The target is a GntR family transcriptional regulator from Micrococcaceae.

Target sequence: MASTDPHGQPLFRTLAQTIERGIVDGSYPEETQIPSTNEFALHLRINPATANKGINLLVDAGLLYKRRGIGMFVAEGARGRLLAQRTERFAGDYVDPMVAEGQRLGLQREDIVELVSERAVSAGGAVIDAAGEPATTDGRQPAEASVRRSPGAAEAGGMR

Starting binder: MSDEELILFIANAYYEHSQRTGDYDEFREVLRHVDAADFAASDEEHEENKKILLEFYEKLKAQ

This is the structural model for those sequences.
Amino acid sequence: MASTDPHGQPLFRTLAQTIERGIVDGSYPEETQIPSTNEFALHLRINPATANKGINLLVDAGLLYKRRGIGMFVAEGARGRLLAQRTERFAGDYVDPMVAEGQRLGLQREDIVELVSERAVSAGGAVIDAAGEPATTDGRQPAEASVRRSPGAAEAGGMR
Amino acid sequence: MSDEELILFIANAYYEHSQRTGDYDEFREVLRHVDAADFAASDEEHEENKKILLEFYEKLKAQ
């Protein structure tokens, strides 16, 4: 009945983000066919208008395109453009909320900067951002340690 | 109302029906025809699927 997921985000945005994640992680390679809006709506049991809105966000962003007579496809260059768009929005999406919370906790600017610097290098920021050191250098590790996402737990529904 | 709006409206009506009944079999069939219309290679294919969707909607209204 509600058109939002349990975390207060509109379902169309959740769907769009799920597809974007698939583009980034290679589940939806560029120039390959993906499920149609309606296949997503059926599989996830969400309102078709909601699914349509989510897909249209991605078409408008140049990440997806429709091939008449065939289906919906990931656009050439979509991964690179997606990452560029996410980088451009990074300050608003992540830094501003972090700063606002830090201020509510009474942290000074210097405290916030120090926390970010430490975590970018040490526990949270491992050197994987450096020289192409792969995240899977230890083959015994499960799929990447963010909140223990396992490949089998990557829900097609995109509910996060 | 454009064809795209009409087709989406019918799909939404069947979604709501399936939510009420718990039965998604007709919704699946409706969506198959929505896709066929949306990705139709010809005007004739588009109109054929639109006609089928209108028949589904009349069936739904008769319930």
């Amino acid at each position: 009945m509600a058109s939002t997921d349990p975390h207060g985000q509109p379902l169309f945005r959740t769907l769009a983000q799920t597809i974007e994640r698939g583009i980034v992680d290679g589940s939806y390679p560029e120039e390959t066919q993906i499920p149609s809006t309606n296949e997503f709506a059926l599989h996830l049991r969400i309102n078709p208008a909601t699914a349509n809105k989510g897909i249209n966000l991605l078409v408008d962003a140049g990440l997806l395109y429709k091939r008449r007579g065939i289906g919906m496809f990931v656009a050439e260059g979509a991964r690179g453009r997606l990452l560029a768009q996410r980088t451009e929005r990074f300050a608003g999406d992540y830094v501003d909320p972090m700063v606002a919370e830090g201020q509510r906790l009474g942290l000074q600017r210097e405290d916030i900067v120090e926390l970010v610097s430490e975590r970018a290098v040490s526990a949270g920021g491992a050197v994987i951002d450096a020289a192409g050191e792969p995240a899977t250098t230890d083959g015994r590790q499960p799929a990447e340690a963010s909140v223990r996402r396992s490949p089998g737990a990557a829900e097609a529904g995109g509910m996060r | 109302m454009s064809d795209e709006e009409l087709i989406l409206f019918i799909a939404n009506a069947y979604y709501e029906h399936s939510q009420r009944t718990g039965d998604y079999d007709e919704f699946r069939e409706v969506l198959r025809h929505v896709d066929a219309a949306d990705f139709a290679a010809s005007d004739e294919e588009h109109e054929e699927n639109k006609k089928i969707l209108l028949e589904f909607y009349e069936k739904l209204k008769a319930q």

All structures and binding changes described here are computed predictions, not experimental observations.

## Variant 1

What do V34A and F39M, in the binder's second helix, do to the starting design?

Prediction: Computed binding is about unchanged, and neither swap is kept. Alanine only grazes target N38, which valine packed against. Methionine trades phenylalanine's packing on target K66 and G71 for G69 and I70, losing the backbone hydrogen bond to G69. Binder D38 exchanges its backbone bond to K66 for a salt bridge, so gains may offset losses.

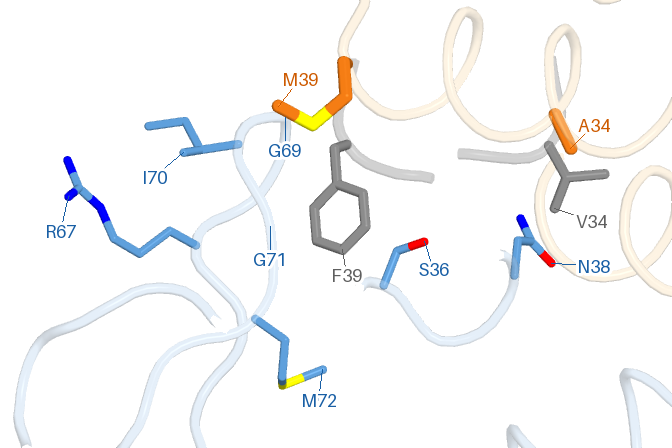
V34A and F39M near target N38, G69 and I70, with old side chains gray, new ones orange and target residues blue. In every panel, a dashed line is a polar contact in that particular model; the text goes by what most predictions agree on, which may be fewer bonds.

## Variant 2

How does the same helix take D35A with F39S?

Prediction: This is a poorer predicted binder, with no reliable placement on the target. Alanine cannot make aspartate's side-chain hydrogen bonds to target S36 and N38, and serine offers little of phenylalanine's packing surface. Either loss could be responsible.

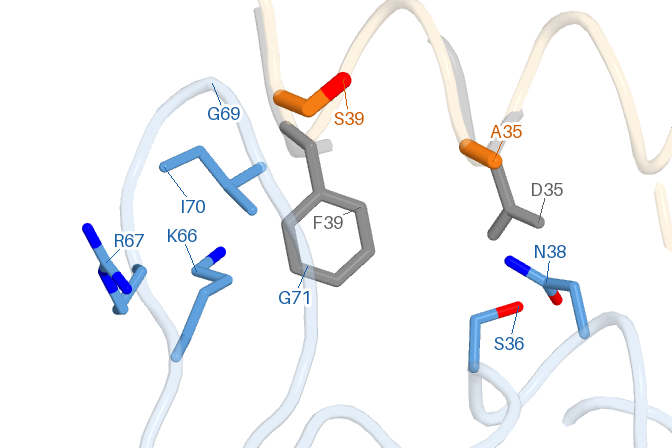
D35A and F39S, overlaid on the earlier pose, near target S36, N38 and K66.

## Variant 3

What happens with A11Y and Y15W in the first helix?

Prediction: The variant underperforms in silico, and its position is uncertain. Both original residues pack against target P48, and Y15 also hydrogen-bonds to the target's R45 backbone. Larger rings may crowd this spot, and tryptophan lacks tyrosine's hydroxyl.

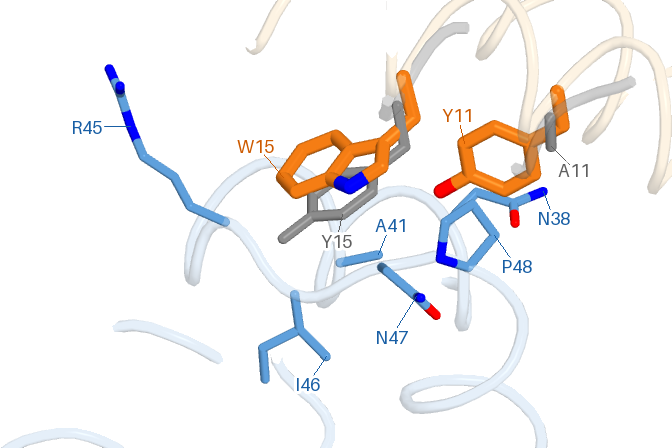
A11Y and Y15W beside target R45, I46, N47 and P48.

## Variant 4

What if F39M is paired with L31P, in the middle of the second helix?

Prediction: Computed binding goes down, and no convincing complex emerges. L31 packs against target N38 and L42. Proline lacks the backbone NH that a helix needs, making it the likelier culprit, though it is not tested alone.

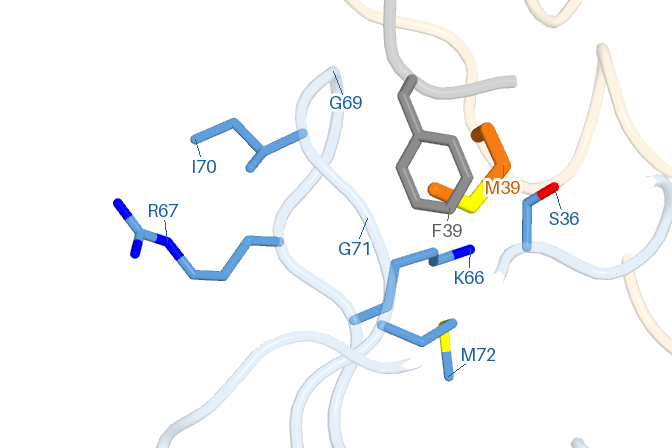
F39M near target K66, G69 and G71.

## Variant 5

How do L8F and N12D fare in the first helix?

Prediction: The modelled interface improves greatly, making this the best design so far. Leucine packed on target P48 and A49, while the broader phenylalanine ring also reaches T37 and N52. D12 retains the hydrogen bond to the target's A49 backbone and packs on N47 and A49 instead of P48. Binder E4 gains hydrogen bonds to target N52 and N56, and binder D38 a salt bridge to K66. The ring's wider coverage plausibly helps, but the credit belongs to the pair.

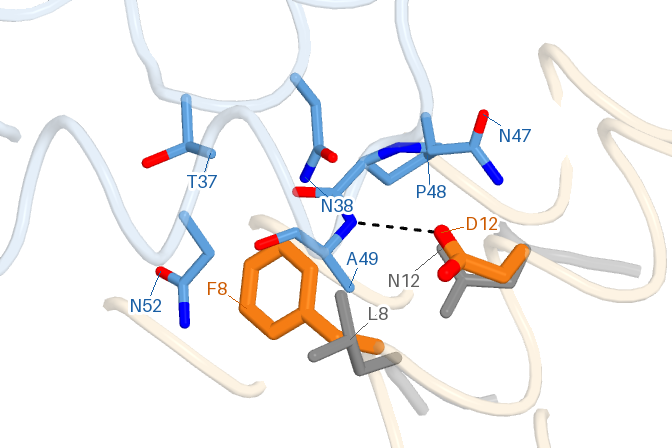
L8F and N12D among target T37, N47, P48, A49 and N52.

## Variant 6

With F8 and D12 in place, what do D38E and F39M do at the end of the second helix?

Prediction: The pair is predicted to diminish binding and is dropped. The longer glutamate keeps the backbone bond to target K66 but loses the salt bridge. Methionine still packs on target K66 and G71 but misses M72, which phenylalanine now reaches. Both losses may contribute.

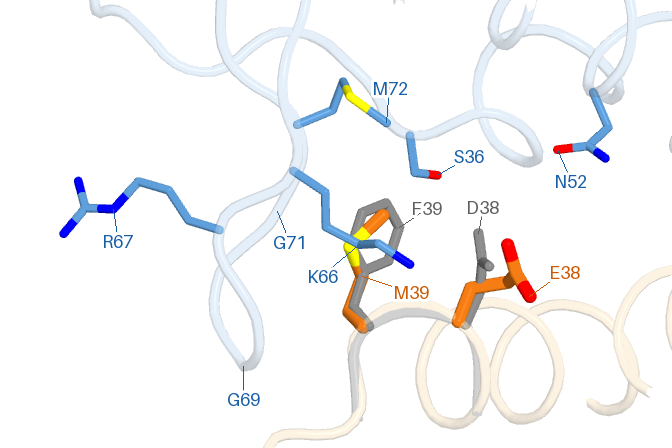
D38E and F39M near target K66, G71 and M72.

## Variant 7

What follows from E4Q and F8R in the first helix?

Prediction: The variant underperforms badly in silico, with no dependable binding position. Arginine puts a flexible, charged chain where the ring covered target P48 and A49, probably a poor match for these nonpolar residues. Glutamine also removes the charge from the group that bonded to target N52 and N56.

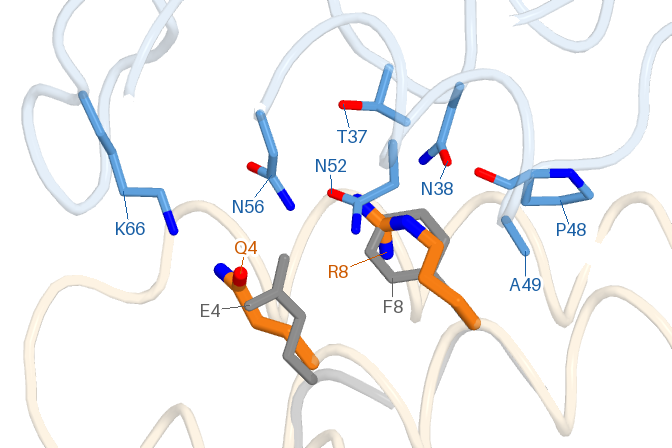
E4Q and F8R near target P48, A49, N52 and N56.

## Variant 8

How does D38E fare alongside F27L, also in the second helix?

Prediction: Computed binding goes up, and both swaps join the best design so far. The contacts do not explain why. Leucine only brushes target L42, where phenylalanine packed on L42 and P48, and glutamate gives up both the salt bridge and the backbone bond to target K66.

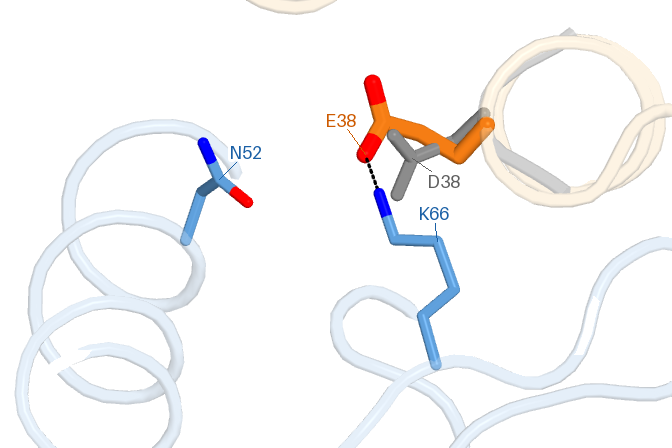
D38E near target N52 and K66.

## Variant 9

What do V34A and F39M do on this updated binder?

Prediction: The result is a poorer predicted binder, and the pair is discarded. Methionine reproduces phenylalanine's contacts, and binder position 34 only skims target N38 either way, so the cause is unclear. The same pair was neutral in variant 1, suggesting that background matters.

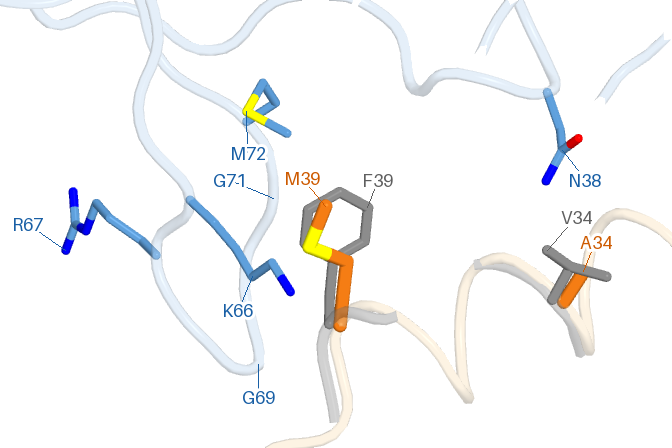
V34A and F39M near target N38, K66, G71 and M72.

## Variant 10

What about F39M with H46L, in the third helix?

Prediction: This variant outperforms the best design so far in silico and replaces it. Methionine loses target M72 but keeps the K66 and G71 packing and the G69 backbone bond. Neither histidine nor leucine at binder position 46 touches the target consistently. Binder E4 now packs on target N52, and binder E38 hydrogen-bonds to T37. Leucine may act indirectly by steadying its helix, but its share cannot be separated.

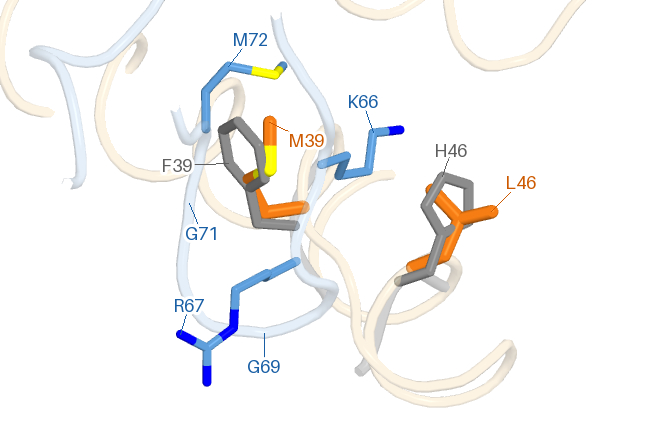
F39M and H46L, shown with target K66, G69, G71 and M72.

## Variant 11

How do E4H and D35N, replacing an acid in each of the first two helices, affect the interface?

Prediction: The modelled interface deteriorates sharply. Histidine keeps the hydrogen bond to target N52 but loses N56. Asparagine, despite its similar size, makes only faint contact with target S36 and N38. Both sites may prefer a carboxylate, whose charged oxygens are strong hydrogen-bond acceptors.

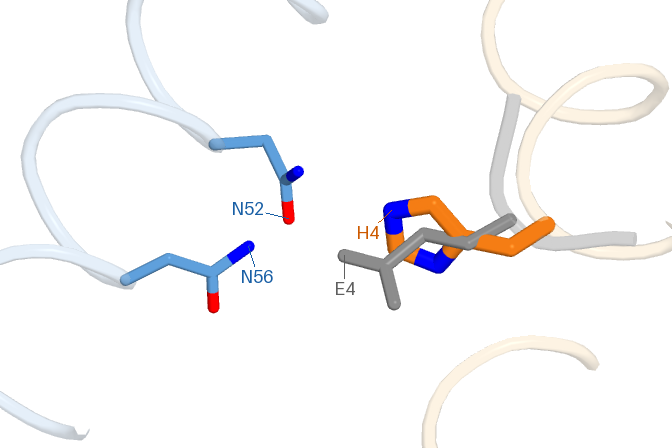
E4H beside target N52 and N56.

## Variant 12

What happens when F8L and M39F restore two starting residues?

Prediction: Computed binding falls steeply. F39 regains target M72, but L8 loses T37 and A49, and binder E4 no longer bonds to target N56. Since F39 was present in earlier improved designs, the loss of the ring at position 8 is the likelier cause.

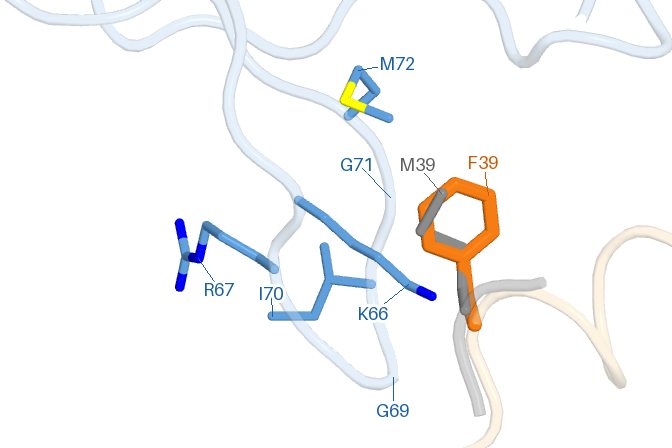
M39F near target K66, G71 and M72.

## Variant 13

What is the effect of D35E with A40M, in the loop after the second helix?

Prediction: This is a much poorer predicted binder. Glutamate keeps the charge but loses the hydrogen bonds to target S36 and N38, suggesting that aspartate's shorter reach matters. M40 retains alanine's backbone bond to target R68 and adds no steady packing.

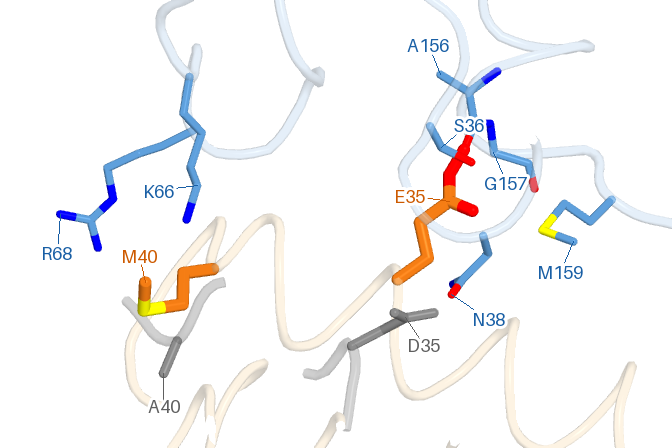
D35E and A40M near target S36, N38 and R68.

## Variant 14

How do E38A and A40L fare on either side of binder M39?

Prediction: These swaps are predicted to diminish binding. The backbone bonds to target K66 and R68 survive, but alanine cannot make glutamate's hydrogen bond to target T37, and leucine adds no contact. Binder M39 also shifts its packing from K66 to G69, which may add to the cost.

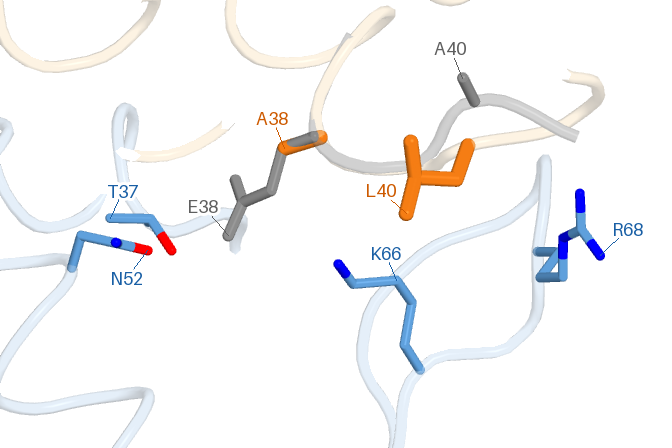
E38A and A40L near target T37, K66 and R68.

## Variant 15

What do F8L and Y15H do to the first helix's contacts?

Prediction: The variant underperforms by a wide margin in silico. Leucine holds only target N52, and binder E4 loses its hydrogen bonds. Histidine still packs along target I46, N47 and P48, but lacks tyrosine's bonds to the R45 and I46 backbone, probably because it is too short.

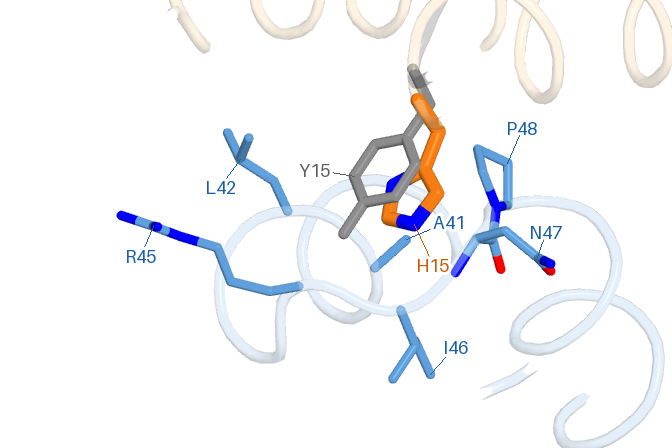
Y15H beside target R45, I46, N47 and P48.

## Variant 16

What comes of combining F8D in the first helix with V34Y in the second?

Prediction: Computed binding drops heavily, and the binder cannot be placed with confidence. Aspartate removes the ring from target P48 and A49 and brings a charge that is costly to bury. Tyrosine adds bulk where valine scarcely met target N38, with unknown effect.

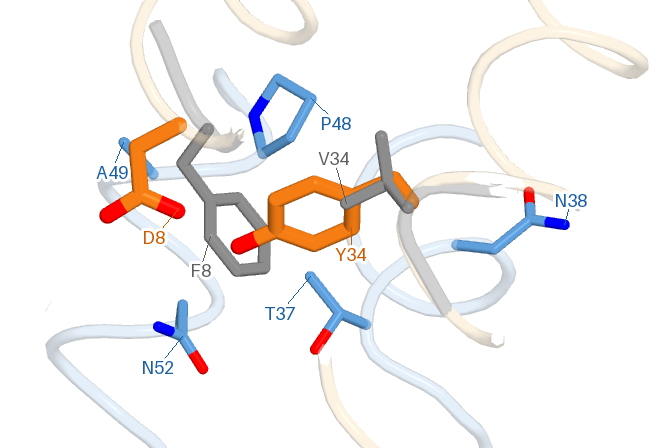
F8D and V34Y near target N38, P48 and A49.

## Variant 17

How does the binder respond to A11W and M39H, at separate contact patches?

Prediction: It becomes a far poorer predicted binder, without a trustworthy pose. As in variant 3, a large ring replaces the alanine against target P48, again suggesting limited room. Histidine may also suit the packing on target K66 and G71 less well than methionine.

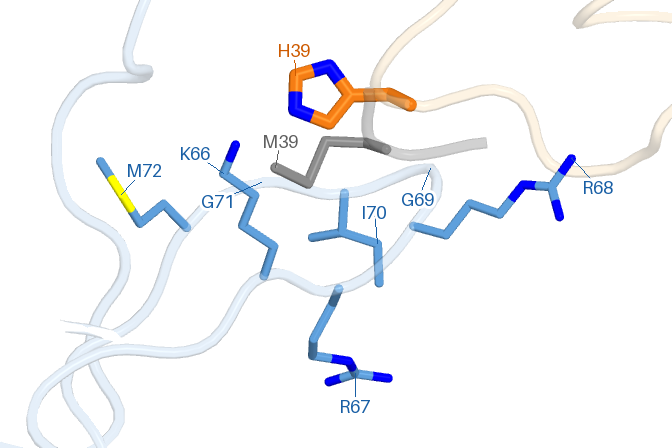
M39H near target K66, G69 and G71.

## Variant 18

What do the aliphatic swaps E4L and F8I do in the first helix?

Prediction: The modelled interface deteriorates severely. Leucine cannot replace glutamate's hydrogen bonds to target N52 and N56 and makes no lasting contact. Isoleucine keeps target A49 and N52 but loses T37 and P48, suggesting that hydrophobicity alone is not enough at position 8.

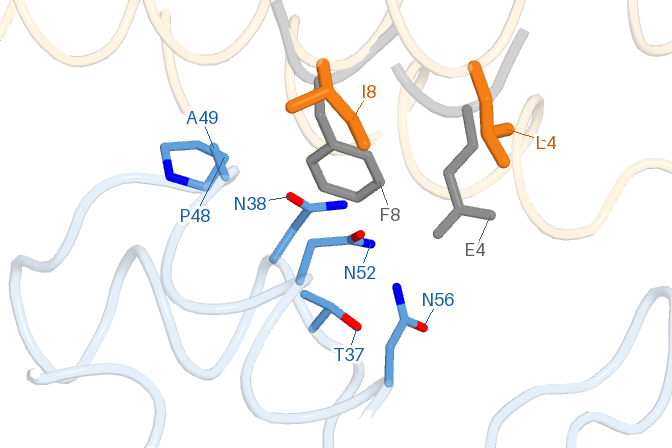
E4L and F8I near target T37, P48, N52 and N56.

## Variant 19

What is the result of F8W in the first helix with D35T in the second?

Prediction: Computed binding goes far down. Tryptophan keeps phenylalanine's contacts and adds target N38, but binder E4 loses its bond to target N56. Threonine bonds to target N38 but not S36. The larger ring may displace its neighbors, or the loss of aspartate may dominate.

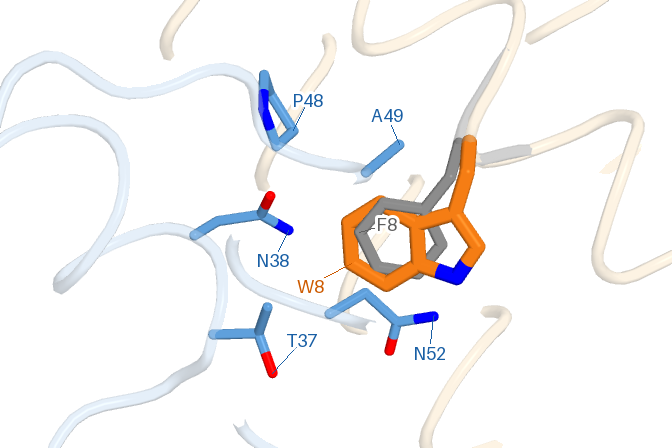
F8W among target T37, N38, P48, A49 and N52.

## What this target wants

The best design overall is variant 10, carrying L8F, N12D, F27L, D38E, F39M and H46L. It is a far better predicted binder than the start, with a confidently modelled interface.

Final binder: MSDEELIFFIADAYYEHSQRTGDYDELREVLRHVDAAEMAASDEELEENKKILLEFYEKLKAQ

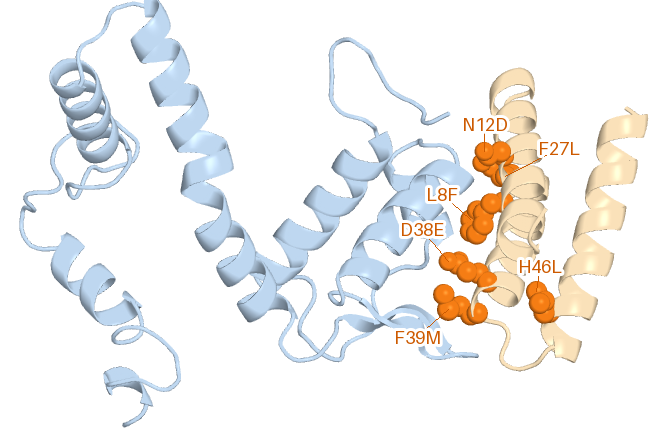
The final complex, with the target pale blue, the binder pale orange and side chains changed from the start as orange spheres.

Because swaps come in pairs, preferences at single positions are inferences. In the binder's first helix, the predictions favor phenylalanine at 8, covering target T37, P48, A49 and N52, and a small alanine at 11 against P48. Polar groups surround them: glutamate at 4 bonds to target N52 and N56, aspartate at 12 to the A49 backbone, tyrosine at 15 to the R45 and I46 backbone, and glutamate at 16 to N47.

In the second helix, they favor leucine at 31 against target N38 and L42, and a short aspartate at 35 for S36 and N38. Binder residues 38 to 40 make backbone bonds to target K66, G69 and R68. Glutamate at 38 also reaches T37, and either methionine or phenylalanine can supply the packing at 39, depending on background.

The predictions argue against aliphatic or charged residues at 8, large rings at 11, proline at 31, and replacing E4, Y15 or D35, even with close chemical relatives.